# Fitting a minibinder to a bacterial SRPBCC protein

A site that mixes flexible methionines and aromatic rings with charged groups and exposed backbone poses a chemical problem. A binder gains by covering oily surface, but pays for every polar group it strips of water without supplying a partner. Here a 64-residue minibinder faces such a site on a bacterial SRPBCC family protein.

Target sequence: MADTVSESVKINATPEEVMAVIANLEDYPNWGGGFTGVEIVSTHDDGAAKDVAFSIATPMGKDTYEISYIWTGNDGVSWTLNNDEDGKPKSSMMKKLAGSYTLEAEGSGTKVTYELEIDPKIPMMGFMKKKAAATIVDQALNGLKKRVES

Starting binder: PTKEEVKKLMESILDYAKKNDLNYEKVKKLFDKYIKKLKKVNSEEELDELLDELTKFLIPVYPP

In silico complex, binder last:
Amino acid sequence: MADTVSESVKINATPEEVMAVIANLEDYPNWGGGFTGVEIVSTHDDGAAKDVAFSIATPMGKDTYEISYIWTGNDGVSWTLNNDEDGKPKSSMMKKLAGSYTLEAEGSGTKVTYELEIDPKIPMMGFMKKKAAATIVDQALNGLKKRVES
Amino acid sequence: PTKEEVKKLMESILDYAKKNDLNYEKVKKLFDKYIKKLKKVNSEEELDELLDELTKFLIPVYPP
């Protein structure tokens, strides 16, 4: 059973301005909370990042995970956790990770919706999976809003 | 969730960290702190606040 969480925030910037911050992947260690590194592993034919490896510091140690992006211009972006050649997830903490930002112009600003589905490797009850997903979404949206509006 | 369920969750995570060599001593130190906090919880609101703290410790941000 998937534990999908969705939340929205209003950001006082245009969709183009918001998407520029989202797409500036190598800047994430400067604002994203816990990121220690970003490596663009591959690109789409138009040069946009496709496979990206993130490094993070956690209380359980360092984690590196790799996701694939699908970009839809200033309308949004989605991603899914990659598996290795043996079918194992490229993350030490997650079995599955998938999400999206959806951007809608709203007056002079942007309504940003963050949707996230996770399946952690650590044994958890369903209420804890949903709380974990909600925490990630809340931190990401608030961090994005702060970065864009600063 | 009940206090007992939250305690069992922490014990399960600690056992997982030990078996997988995932910074066990640090996790144990933090869980000893949270077990003490759990004993002082007297309301559903206080329990939810403790769960929020525990979640932020265990699950770092995974932005795109």

All structures and changes in binding here are computed, not measured. Each design modifies the best one so far, called the incumbent. The starting binder has no reliably modelled pose.

## K56Q

Is K56Q bad news for binding? No, the prediction is neutral. Replacing the binder's helix 3 lysine with glutamine removes a charge but leaves the pose unresolved, so there are no contacts to interpret. The starting binder remains the incumbent.

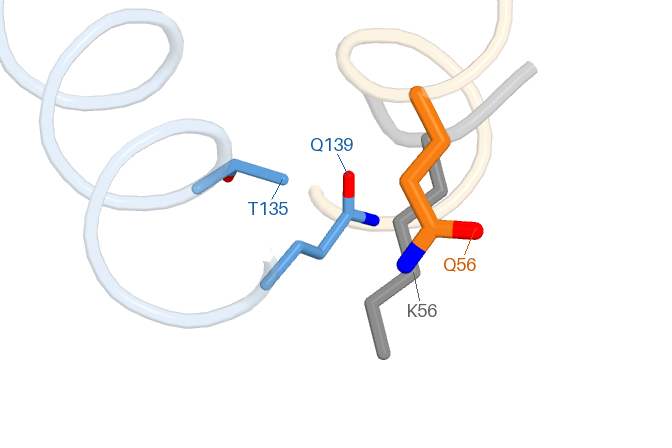
Binder substitution K56Q near target T135 and Q139, with the old side chain gray, the new one orange and target residues blue. Each close-up shows one of several predicted models, with close polar atoms joined by dashes; a bond that most other predictions lack is treated as absent in the text.

## P63S

True or false: P63S changes binding very little? False; predicted binding improves, and a definite pose emerges. In the binder's tail, S63 hydrogen-bonds to target W79 and Y114, makes a backbone hydrogen bond to Y65 and rests against L116. Removing proline frees the backbone and restores its NH, which may help the tail settle. P63S is kept.

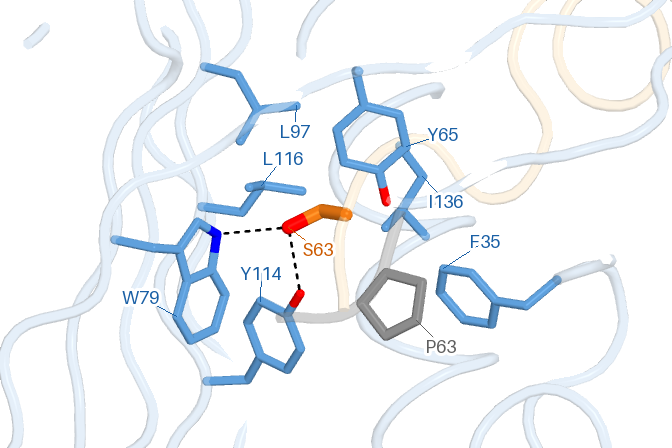
P63S among target residues including Y65, W79, Y114 and L116.

## V6I/K26E

Does V6I/K26E improve, impair or maintain binding? It likely maintains it, the prediction says. Before and after, binder position 6 only grazes target M125, and position 26 only grazes target P59. Such marginal contact may explain why even a charge reversal is tolerated. Neither substitution is kept.

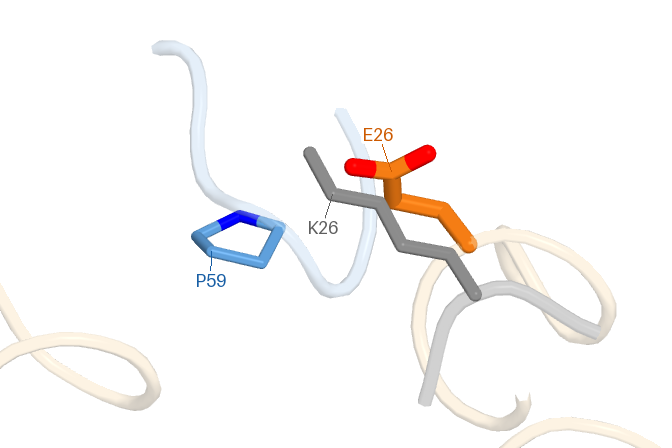
K26E beside target P59.

## Y16E/L58R

Does Y16E/L58R spell trouble? Yes, predicted binding suffers badly, and the pose becomes uncertain. In the incumbent, binder Y16 lies against target K121 and I122, while binder L58 brushes target M60 and M93. Charges probably suit these largely oily surroundings poorly, though either substitution could be responsible. Both are dropped.

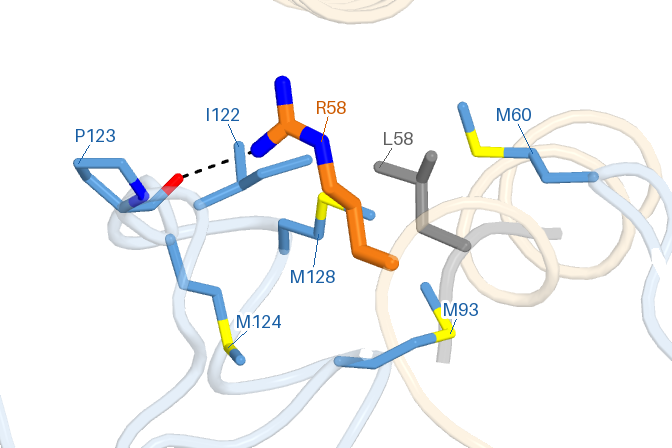
L58R with target residues including M60, M93 and I122.

## V27I

True or false: V27I makes little difference? True, as modelled. Valine and isoleucine both sit against target M60 from binder helix 2, so the extra carbon apparently adds little. The incumbent stands.

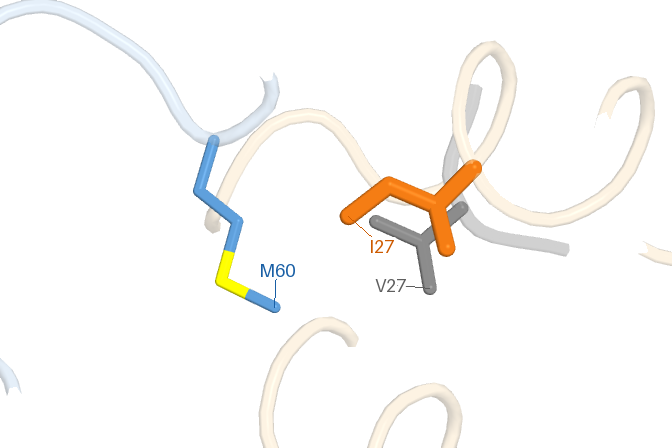
V27I beside target M60.

## L51T/F57W/Y62V

Will L51T/F57W/Y62V strengthen, weaken or preserve binding? It is expected to preserve it. Binder T51 keeps target F127 but loses M128, and binder W57 only skims target P59 and M60. Binder V62 gives up the tyrosine's broad packing and its hydrogen bond to target D63, but gains packing on F35 and a backbone hydrogen bond to Y65. Gains may offset losses, and nothing is kept.

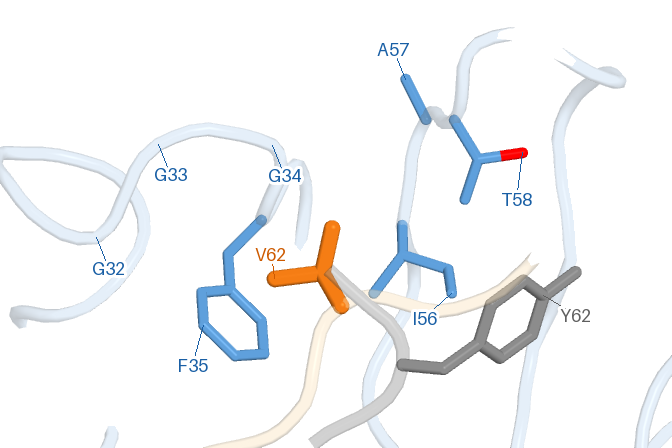
Y62V near target residues including F35, I56 and T58.

## P1R/S12A/V27E

Is P1R/S12A/V27E bad news? Yes, predicted binding falls, and no dependable pose remains. Previously, binder P1 touches target M125 and F127, binder S12 meets target P123, and binder V27 meets target M60. Putting charges at two nonpolar contacts is a plausible cause, though untested separately. The incumbent stays.

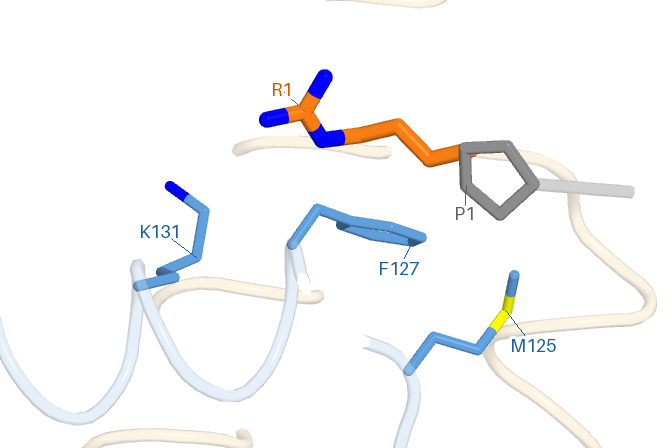
P1R near target M125, F127 and K131.

## T55Q/P60I

True or false: T55Q/P60I leaves binding much the same? False; the computed binding improves. On binder helix 3, T55 lies against target K131 and A132, whereas the longer glutamine keeps K131 and hydrogen-bonds to T135. Binder position 60 moves from target T58 to the hydrophobic L116, I118 and M124. Either the new hydrogen bond or the oilier packing could help, and both substitutions carry forward.

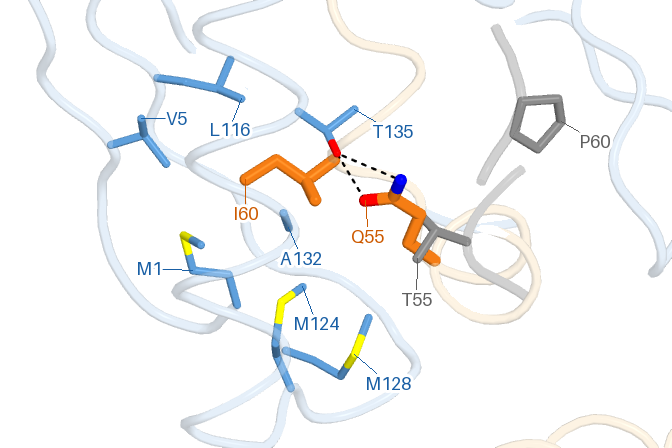
P60I and T55Q with target residues including L116, M124 and T135, the old binder overlaid on the new pose.

## I35L/F57Y

Does I35L/F57Y improve, impair or maintain binding? It is predicted to impair it. Binder position 35 has no consistent target contact with either side chain, while Y57 loosens the phenylalanine's hold on target P59 and M60. The salt bridge from binder D48 to target K131 also disappears. An indirect shift in helix packing is possible, but the cause is unclear. Both are discarded.

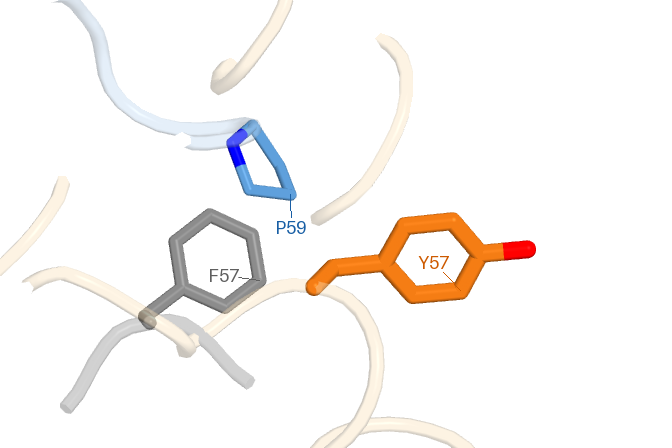
F57Y beside target P59, the old binder overlaid on the new pose.

## S12N/Y16F/I59F/V61T

Does S12N/Y16F/I59F/V61T hurt? No, good news: predicted binding rises. Binder N12 hydrogen-bonds to the backbone of target P123, which serine only brushes, and binder F16 adds target M93 to K121 and I122. Binder F59 retains target M93 and M94 and now reaches P120, M124, A132 and I136, an oily pocket that seems to suit a ring. Binder position 61 leaves target A132 and T135 for G34 and I56, with a backbone hydrogen bond to Y65. All four are kept, with none isolated as the cause.

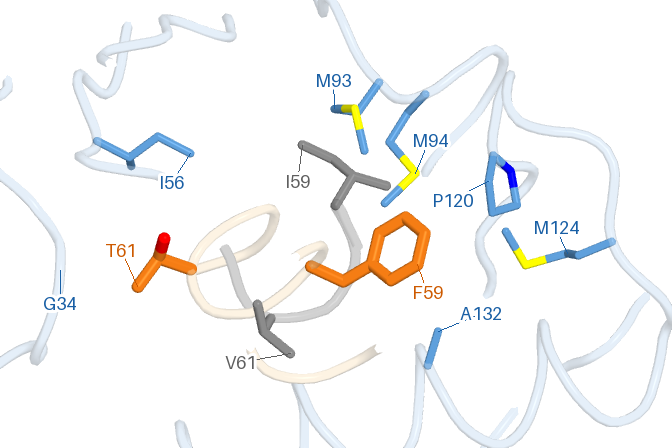
I59F and V61T among target residues including G34, I56, M93, M94 and M124.

## Q55I

True or false: Q55I hardly matters? False; modelled binding improves. Glutamine hydrogen-bonds to the backbone of target M128 and A132, while isoleucine simply packs against M128, K131 and A132. Binder L51 also gains contact with target M128. A compact hydrocarbon apparently serves this patch, which includes the lysine's oily stem, better than a flexible amide. Q55I joins the incumbent.

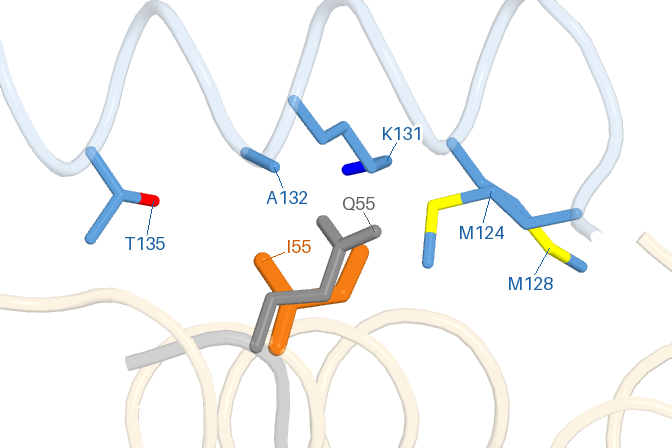
Q55I with target residues including M128, K131 and A132.

## E5W/K26L/Y62K/P64L

Should E5W/K26L/Y62K/P64L raise, lower or maintain binding? It likely maintains it, by prediction. Binder W5 touches target M125 as glutamate does, and binder L26 sits closer against target P59. Binder K62 trades most of the tyrosine's packing for a salt bridge to target D63, while binder L64 keeps target Y65 and W79 but loses F54 and I67. These exchanges may cancel, and none is kept.

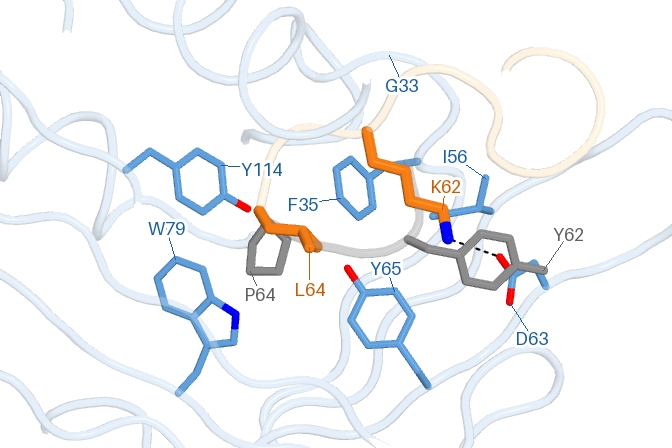
P64L and Y62K near target residues including I56, D63, Y65 and W79.

## K26I/F57L/T61V/S63D

Is K26I/F57L/T61V/S63D bad news? No, the predicted effect is neutral. Binder I26 and L57 only skim target P59, and binder V61 keeps target G34 and I56 but loses the backbone bond to Y65. At binder position 63, aspartate abandons serine's hydrogen bonds and rests against target A140. Those bonds thus seem dispensable here, hinting that P63S helps partly by removing proline. The incumbent holds.

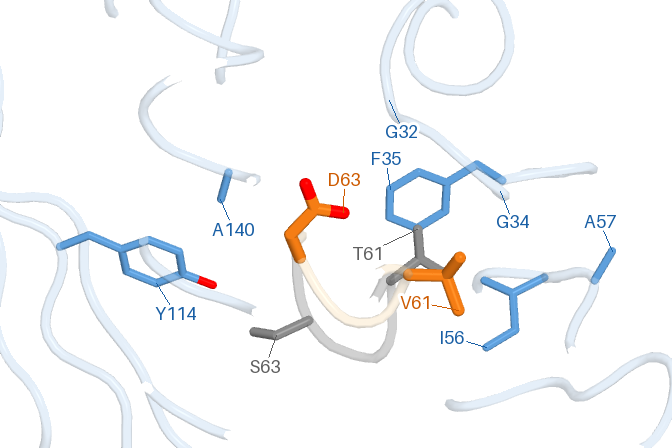
S63D and T61V near target residues including G34, I56, Y114 and A140.

## F57Y

True or false: F57Y alone changes binding very little? True, in the prediction. Both rings lie against target P59, and the hydroxyl gains no target partner. This casts suspicion on I35L in the earlier pair, although the incumbent has since changed. The binder keeps F57.

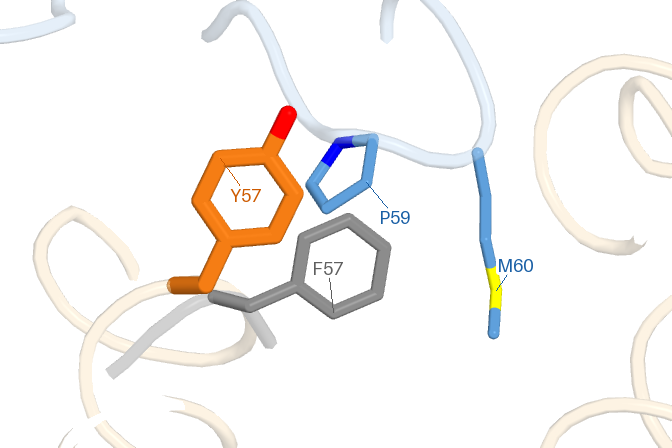
F57Y beside target P59 and M60.

## L30F/D52I/I55E

Does L30F/D52I/I55E improve, impair or maintain binding? It is predicted to impair it severely. Binder F30 loses leucine's faint contact with target P59, and binder I52 forfeits the salt bridge to target K131. Binder E55 loses target M128 and forms no replacement salt bridge. Losing both charge pairing and oily packing plausibly explains the drop. All are rejected.

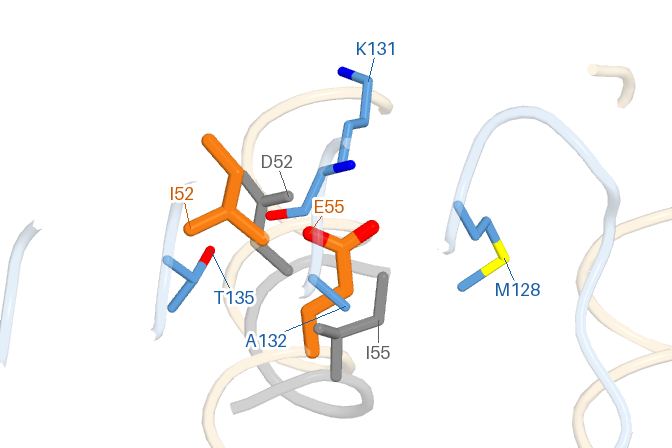
I55E and D52I near target M128, K131, A132 and T135.

## F16Q

Is F16Q a setback? Yes, predicted binding suffers. Glutamine still meets target K121 and I122 but loses M93. Binder F59 also loses that methionine, and binder T61 and S63 lose their backbone bonds to target Y65. As with Y16E, the result suggests that a ring suits this position better than a polar chain. F16 stays.

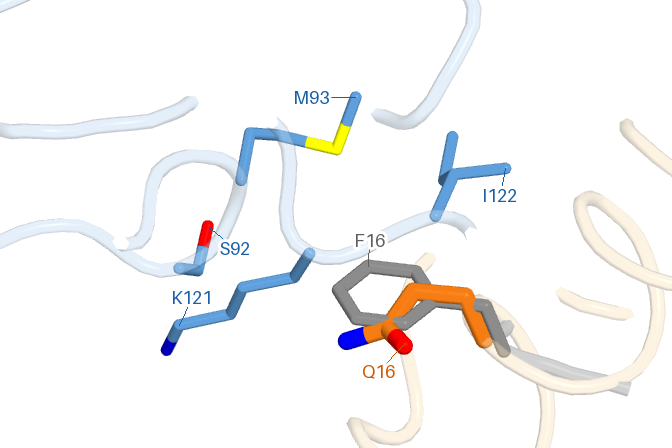
F16Q near target S92, M93, K121 and I122.

## I13T/K26R/L58I

True or false: I13T/K26R/L58I has little effect? False; binding is predicted to improve. Binder T13 preserves contact with target I122, and binder R26 hydrogen-bonds to the backbone of target P59, which lysine only grazes. Binder position 58 shifts from target M93 and I122 to M60, whose backbone gains a hydrogen bond from binder N23. A firmer grip on this target loop may explain the gain, and all three carry forward.

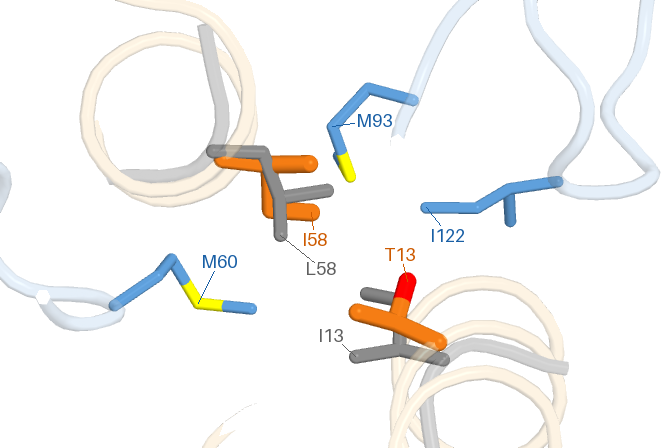
L58I and I13T with target M60, M93 and I122.

## I55F/K56E/I58Y/T61S

Will I55F/K56E/I58Y/T61S strengthen, weaken or preserve binding? It is expected to weaken it greatly. Binder F55 adds target M124 and T135, while binder E56 loosens contact with target T135 and binder Y58 leaves target M60. Binder S61 keeps threonine's packing on target G34, F35 and I56 but rearranges its hydrogen bonds. Binder N23 and R26 lose their bonds to the target loop, so the bulkier rings may be displacing the binder. None is kept.

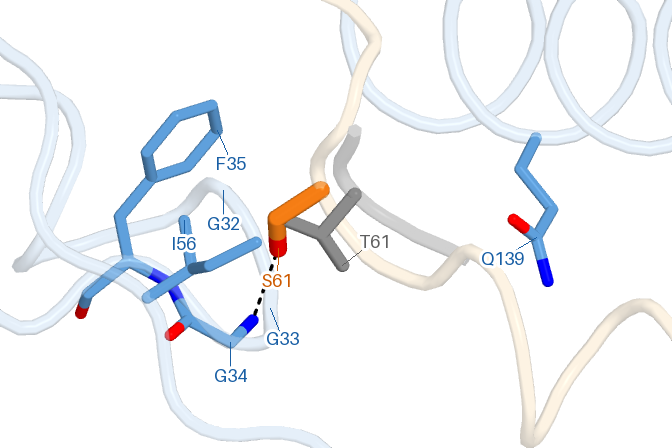
T61S near target residues including G33, G34, F35 and I56.

## What this target wants

The best design overall is the incumbent produced by I13T/K26R/L58I, with a confidently modelled interface and far better predicted binding than the start.

Final binder: PTKEEVKKLMENTLDFAKKNDLNYERVKKLFDKYIKKLKKVNSEEELDELLDELIKFIFITYSP

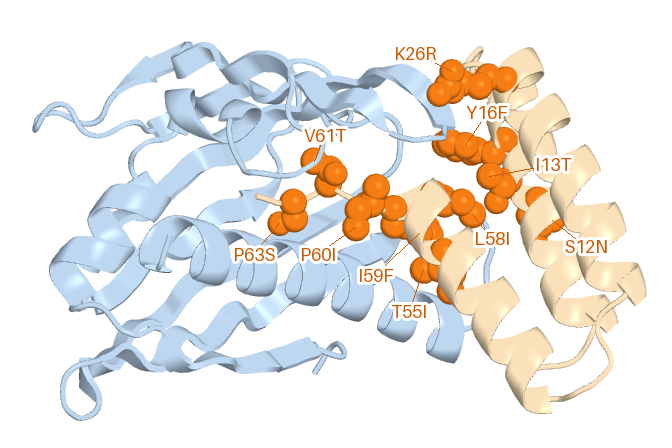
The final complex, target pale blue and binder pale orange, with side chains that differ from the start as orange spheres.

The predictions favor a hydrophobic core: binder I55 against target M128, K131 and A132, and binder F59 in the pocket around target M93, M94 and M124. They also favor a ring at binder position 16, beside target K121 and I122, and aliphatic side chains at 27 and 58, against target M60. The single substitutions at 16 and 55 give the clearest evidence.

Around that core, the best model pairs binder D52 with target K131 and has binder N12, N23 and R26 hydrogen-bonding to target backbone. The binder's tail, carrying I60, T61 and S63, runs along the target's strands and fares better without proline at 63. Positions 57 and 62 tolerate variety.

The predictions argue against glutamine at binder positions 16 and 55. On evidence from combined substitutions only, they also discourage charges at 16, 27, 55 or 58, bulky rings at 55 and 58, and losing the acid at 52.